# Nanobody substitutions against a bacterial DUF86 domain-containing protein

Target sequence: MSEERILLDYLNDIFESITDIREFISGISREDFFRDKKTIKAVVKSLEVIGEAAGKIPHDVREIYSEIPWQDTIAMRNRLTHEYFGVDLDIIWQTIEEDLPPLEKTVKRMIEEKA

Starting nanobody, numbered sequentially along the chain: QVQLQESGGGLVQPGGSLRLSCTASESISKLYEVGWYRQISGKERELVARIRIGDDRTDYSDSVKGRFTITRDNTKNTVYLQMNSLKRGDTAVYYCNAEKVGYLELRDIWGQGTQVTVSS

This is the structural model for those sequences.
């Protein structure tokens, strides 16, 4: 399997996971999210996939697309895996609202430029 | 990047009052926590008061409880510190701090500081 195909698989994992999160929270309020254990677990899993896939992106690619804070994106998996029961739901909600949209935009552009 | 601008410092007599303002360049509703810290000359920076934006939970250092009150006004993107019954020991540079979420982690943002001098 070519390096370009493997790269596109990981980029698609990131993009699809962001799209899934947007769908999971579509039409619900912050307070509804806090009470929805099923949606919280789905969101957490999707955030873990984003972090895992980001960690597989080659370093030379990360340097080209430096507007993505790669270290922080990758670290999300570790932040969730170690103490996700203790993660403040407000922190998760704010990550979804503020960090995922610019990440999605750049990842979409990366996919288009590599295709 | 979020920027914080403090104002309201100055010279006041013991027993007097001042109100400090911290205005954010973005909506404070997007911040996690906003607070005031101070640095008394020759000492380390210490917490004065803080307010969690999501639920308005406040926390005060023992040295200021009952004298200082932290509040916020989302419409003005401003957090206030009302300082009453000021003492000479309150003389310090007061810094606004905000915490913002970035990729599941809290990050500190600091203002430049404003001088409060309590002197007769």

All structures and binding outcomes here come from computation, not from experiments.

## Val101Phe

Each mutant is compared with the template, the best design so far, which is initially the starting nanobody. Its CDR3 residue Val101 rests against target Ile91, Gln94 and Thr95. With phenylalanine there, it is predicted to bind much more weakly. No reliable pose emerges, but the ring may be too bulky for this helical surface.

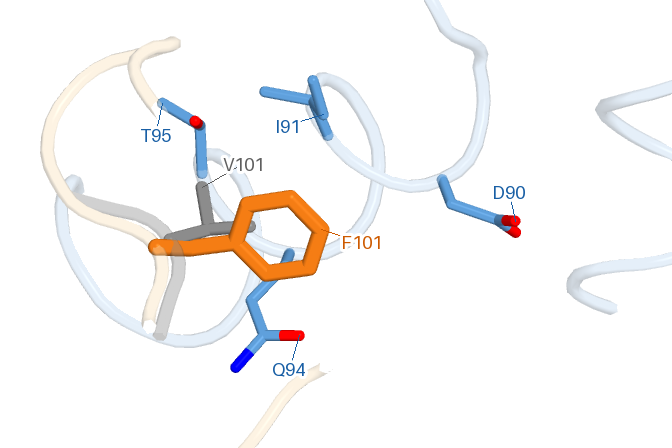
Val101Phe, with the old side chain in gray, the new one in orange, and target Asp90, Ile91, Gln94 and Thr95 in blue. Only one of the repeated predictions is pictured each time, with dashes for its possible hydrogen bonds; the text goes by what most predictions agree on, which may be fewer bonds.

## Tyr103His

CDR3's Tyr103 lies against target Pro69, Asp72, Thr73, Met76 and Asp99. Its backbone hydrogen-bonds to Arg79 and Asp99, and its hydroxyl to Asp99's backbone. Histidine is predicted to be very damaging and leaves the placement uncertain. A smaller, more polar ring probably suits Pro69 and Met76 poorly.

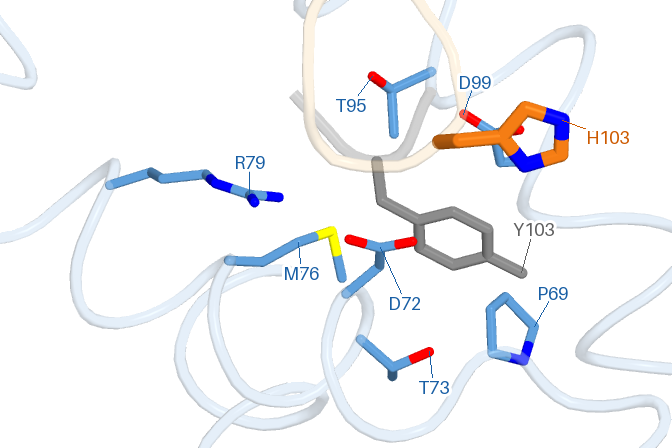
Tyr103His overlaid on the template's pose, near target Pro69, Asp72, Thr73, Met76 and Asp99.

## Lys30Asp + Leu104Glu

In CDR1, Lys30 touches target Glu98. In CDR3, Leu104 nestles among target Leu47, Met76, Arg79, Leu80, Ile91, Ile92 and Thr95. The predicted effect of making both acidic is strongly negative, with no dependable pose. Repulsion from Glu98 and a charge in a greasy pocket are both plausible causes, and this mutant cannot separate them.

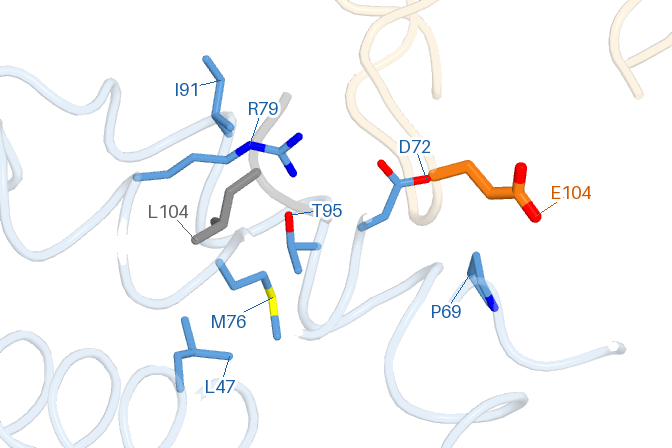
Leu104Glu overlaid on the template's pose, near target Leu47, Met76, Arg79, Ile91 and Thr95.

## Leu104Asp

Here only Leu104 changes, in that same pocket, where its backbone also hydrogen-bonds to target Thr95. The mutant is predicted to bind far more weakly and cannot be placed reliably. Burying a carboxylate likely costs more than the nearby target Arg79 can repay.

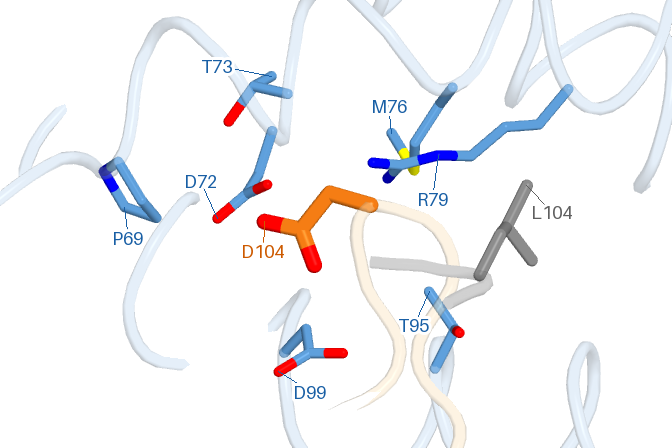
Leu104Asp overlaid on the template's pose, near target Met76, Arg79 and Thr95.

## Val101Thr

Threonine keeps the branched shape of Val101, which contacts target Ile91, Gln94 and Thr95, but swaps a methyl for a hydroxyl. This is predicted to be highly damaging. The pose is unresolved, though the similar size suggests that nonpolar character matters here too.

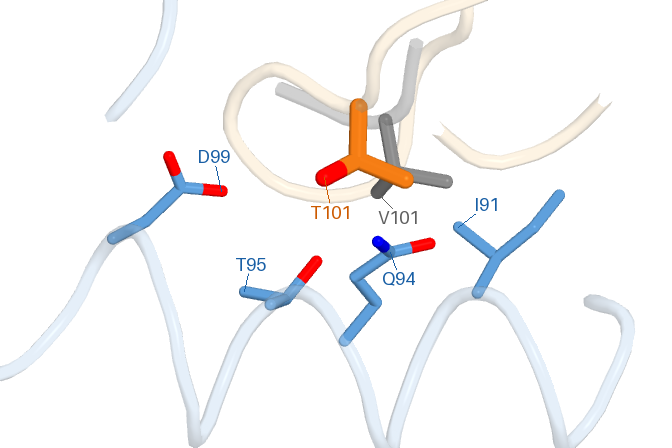
Val101Thr beside target Ile91, Gln94, Thr95 and Asp99.

## Leu106Ala

Leu106 in CDR3 leans on target Ile91. Trimming it to alanine has a large negative predicted effect, and no trustworthy complex results. A methyl group presumably cannot cover Ile91 as leucine does.

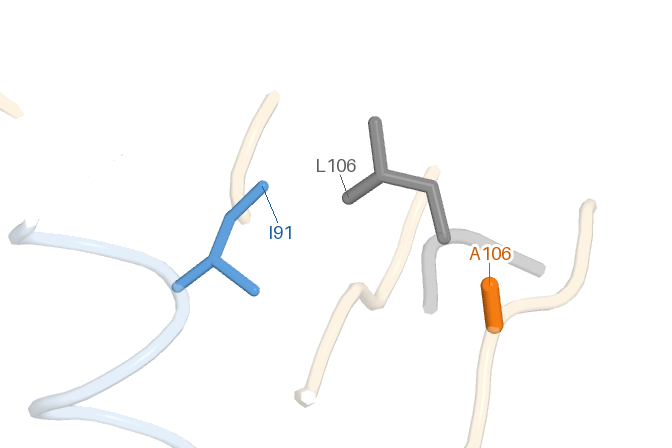
Leu106Ala overlaid on the template's pose, beside target Ile91.

## Tyr103Phe

This substitution removes only the hydroxyl of Tyr103, which bonds to the backbone of target Asp99. The mutant is predicted to bind more tightly and becomes the template.

That bond goes, but Phe103 still meets target Pro69, Asp72, Thr73, Met76 and Asp99, and its backbone still bonds to Arg79 and Asp99. Given the histidine result, the site seems to prefer a large nonpolar ring. The hydroxyl's bond may not offset the cost of shedding water.

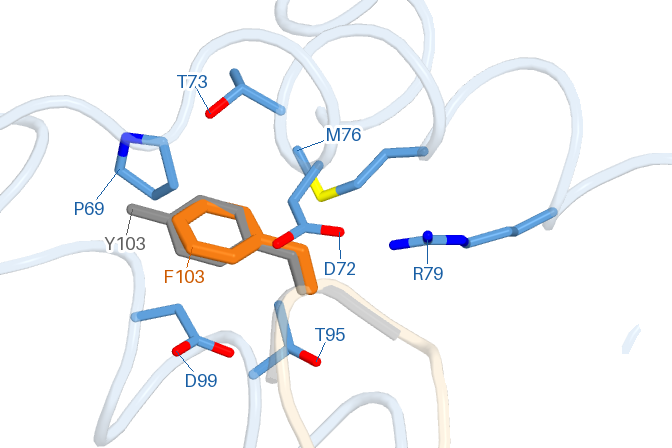
Tyr103Phe among target Pro69, Asp72, Thr73, Met76, Arg79 and Asp99.

## Tyr32Ser + Leu106Trp

CDR1's Tyr32 hydrogen-bonds to target Asp88 and lies against both Asp88 and Ile91, while Leu106 also touches Ile91. Together these substitutions are predicted to be severely damaging, and the binding mode is unclear. Serine may be too short, tryptophan too large, or both.

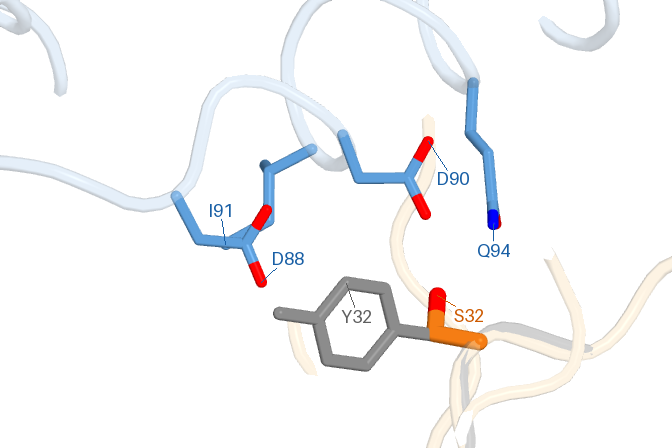
Tyr32Ser overlaid on the template's pose, near target Asp88, Asp90, Ile91 and Gln94.

## Val101His

Histidine puts a polar ring where Val101 meets target Ile91, Gln94 and Thr95. Predicted binding is much weaker, without a credible pose. Taken with phenylalanine and threonine, this suggests the position needs to be both compact and nonpolar.

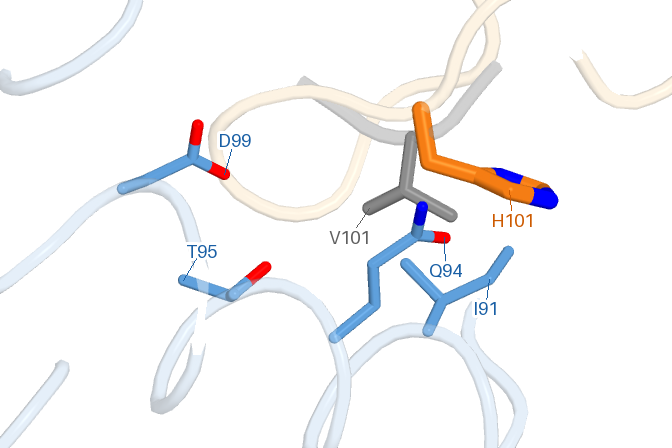
Val101His beside target Ile91, Gln94, Thr95 and Asp99.

## Arg52Lys + Gly54Ala

In CDR2, Arg52 forms a salt bridge with target Asp88, and Gly54 only grazes target Arg30 and Asp90. The pair is predicted to be advantageous, and both are carried into the template.

Lys52 keeps the Asp88 bridge and also pairs with and rests against Asp90, while Ala54 remains peripheral. Engaging both acids could explain the gain, but neither substitution is tested alone.

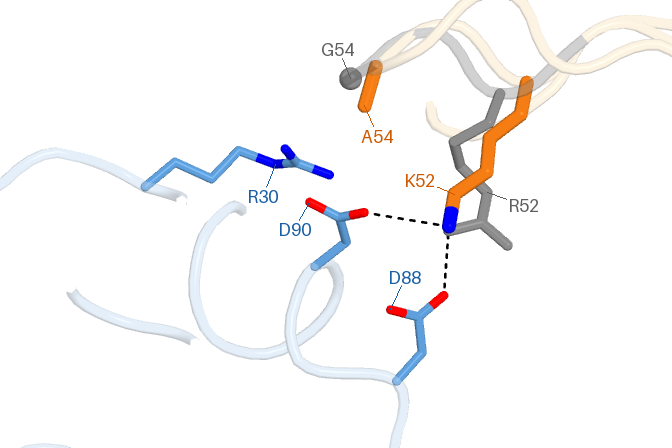
Arg52Lys + Gly54Ala near target Arg30, Asp88 and Asp90.

## Gly102Ser

Gly102 in CDR3 makes only faint contact with target Arg79 and Asp99. With serine, the predicted effect is sharply negative and the nanobody has no well-defined placement. The contacts do not explain why.

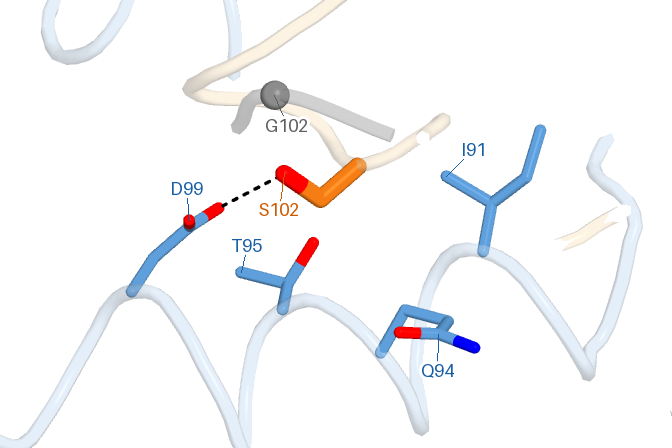
Gly102Ser near target Ile91, Gln94, Thr95 and Asp99.

## Gly102Val

The same glycine, hardly in reach of target Arg79 and Asp99, now becomes valine. This mutant is predicted to bind more tightly and takes over as the template.

Val102 settles against target Asp72. Since valine is larger than serine, lack of room is an unlikely explanation for the serine result. Added nonpolar contact, or branching that steadies the loop, may be what helps.

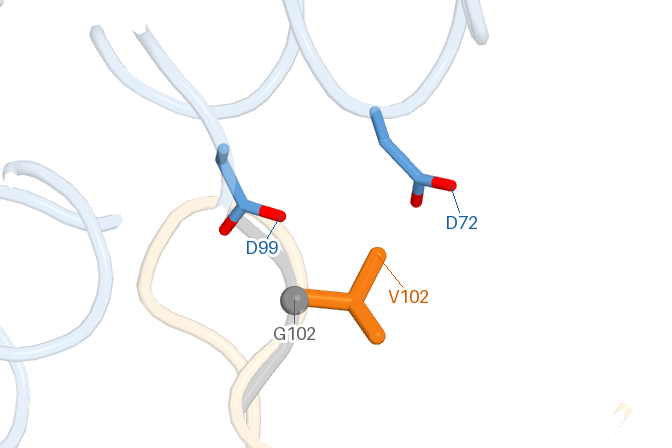
Gly102Val beside target Asp72 and Asp99.

## Leu106Tyr

Tyrosine replaces Leu106, which touches target Ile91. The nanobody is predicted to bind far more weakly.

Tyr106 still meets Ile91, and Phe103 newly reaches target Leu103. However, Lys52 loses its bridge to target Asp88, Tyr32 stops resting on Asp88, and Leu104 no longer lies against target Arg79. The ring probably shifts the interface. Alongside alanine, this points to leucine being about the right size.

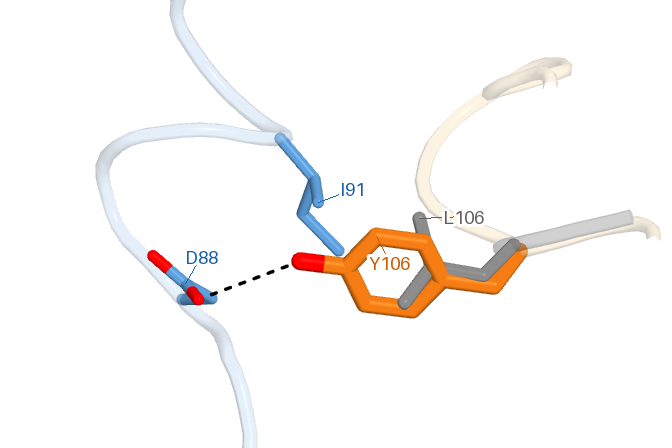
Leu106Tyr beside target Asp88 and Ile91.

## Ala54Arg

Ala54 sits at the rim of the interface, just brushing target Arg30 and Asp90. Arginine here is predicted to be damaging.

Arg54 forms salt bridges with target Glu97 and Glu98, the Lys30 backbone bonds to target Gln94, and Phe103 reaches target Leu103. But the Lys52 bridge and Tyr32 packing at target Asp88 disappear, as does Leu104's contact with target Arg79. The new bridges may pull the nanobody away from better contacts.

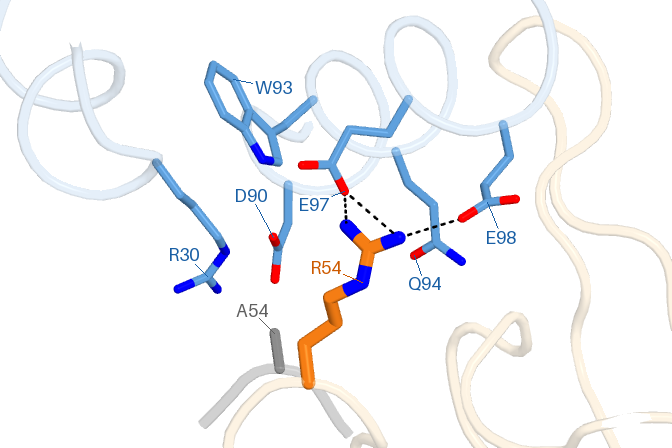
Ala54Arg near target Arg30, Asp90, Glu97 and Glu98.

## Leu31Gln

CDR1's Leu31 has only a glancing contact with target Gln94. The predicted effect of glutamine is strongly negative, and no convincing pose is found. So slight a contact does not account for this, although leucine might support the loop's shape.

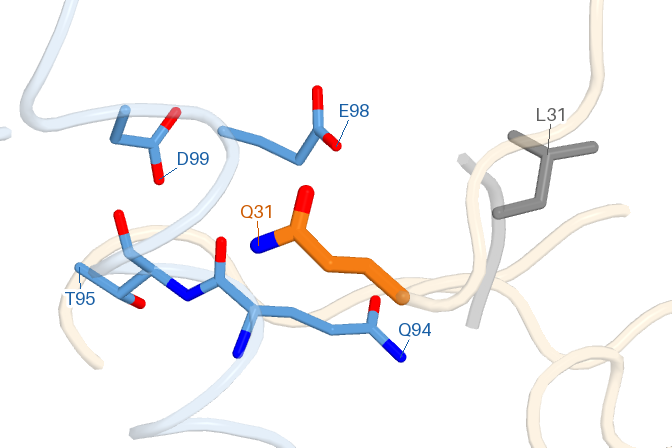
Leu31Gln overlaid on the template's pose, near target Gln94, Thr95 and Glu98.

## Ala54Arg + Asp56Gly

Ala54 skims target Arg30 and Asp90, while its CDR2 neighbour Asp56 has no consistent target partner. This combination is predicted to bind more weakly.

Arg54 again bridges to target Glu97 and Glu98 and now touches Gln94, whereas Gly56 makes no lasting contact. The extra Lys30 and Phe103 contacts recur, but target Asp88 loses its Lys52 bridge and both its packing and hydrogen bond with Tyr32. Glycine does not appear to remedy the trade-off seen with arginine alone.

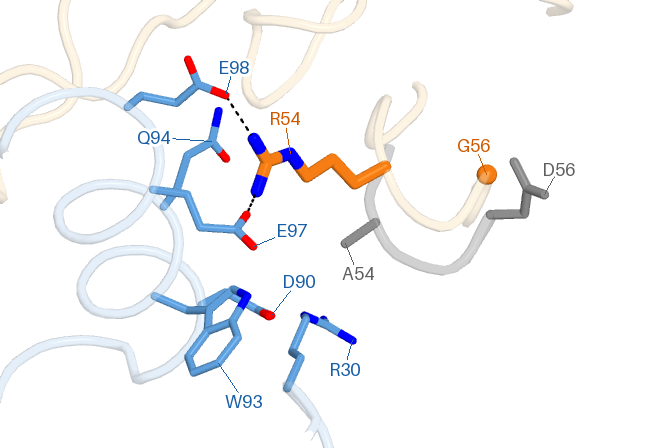
Ala54Arg + Asp56Gly near target Gln94, Glu97 and Glu98.

## Phe103Val

Phe103 spans target Pro69, Asp72, Thr73, Met76 and Asp99. Shrinking it to valine is predicted to be very damaging.

Val103 keeps the backbone bonds but no longer reaches Pro69 or Thr73. Val102 loses target Asp72, and the Lys52 bridge and Tyr32 packing at target Asp88 go too. New backbone bonds from Lys30 and Leu31 to target Gln94 do not compensate. Being nonpolar seems insufficient without the ring's reach.

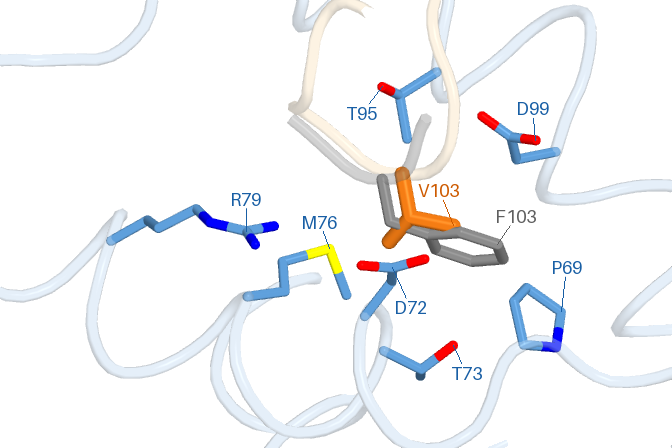
Phe103Val among target Pro69, Asp72, Thr73, Met76 and Asp99.

## Leu104Met

In the current template, Leu104 contacts target Met76, Arg79, Leu80, Ile91, Ile92 and Thr95, with backbone bonds to Tyr84 and Thr95. Methionine is predicted to be tolerated, with essentially unchanged binding, so leucine stays.

Met104 retains the packing and the Thr95 bond, though not the bond to Tyr84. The pocket apparently accepts another hydrophobic side chain of similar size, in contrast to aspartate.

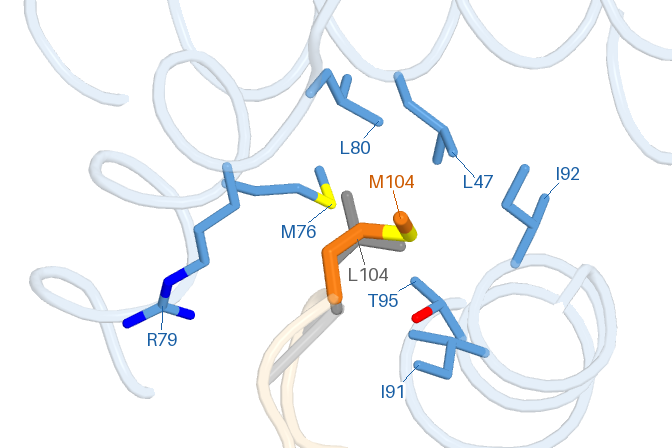
Leu104Met among target Met76, Arg79, Leu80, Ile91, Ile92 and Thr95.

## What this target wants from a binder

The best design carries Arg52Lys + Gly54Ala + Gly102Val + Tyr103Phe. It is predicted to bind much more tightly than the starting nanobody, with moderate confidence in the modelled interface.

Final sequence: QVQLQESGGGLVQPGGSLRLSCTASESISKLYEVGWYRQISGKERELVARIKIADDRTDYSDSVKGRFTITRDNTKNTVYLQMNSLKRGDTAVYYCNAEKVVFLELRDIWGQGTQVTVSS

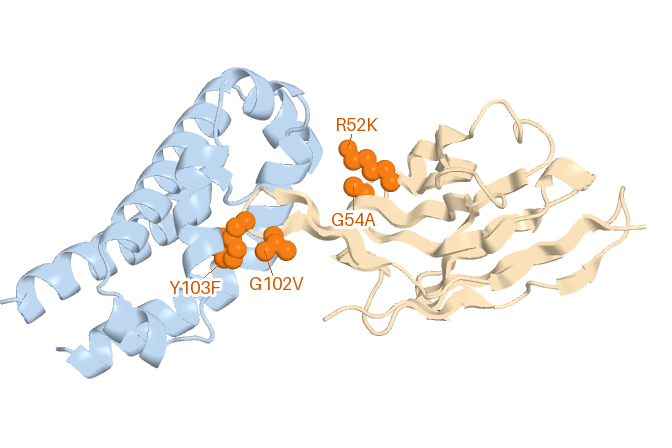
The final complex, with the target in pale blue, the nanobody in pale orange, and side chains that differ from the start as orange spheres.

The predictions favor a closely fitted, nonpolar CDR3. That means valine at 101 against target Ile91, Gln94 and Thr95, valine at 102 beside target Asp72, and phenylalanine at 103 reaching target Pro69, Thr73 and Met76. Position 104 takes leucine or methionine in the pocket around target Met76, Leu80 and Ile92, and 106 prefers leucine over target Ile91.

Around this core, they favor keeping Tyr32 and Lys52 on target Asp88, with Lys52 also reaching Asp90 and a small residue at 54. Nanobody Asp55, Glu105 and Arg107 form modelled salt bridges with target Arg30, Arg79 and Asp72, respectively, but are never varied.

The predictions disfavor acids at 104, rings or a hydroxyl at 101, serine at 102, smaller residues at 103, alanine or tyrosine at 106, and glutamine at 31. They also disfavor arginine at 54, whose new salt bridges come with lost contacts at target Asp88.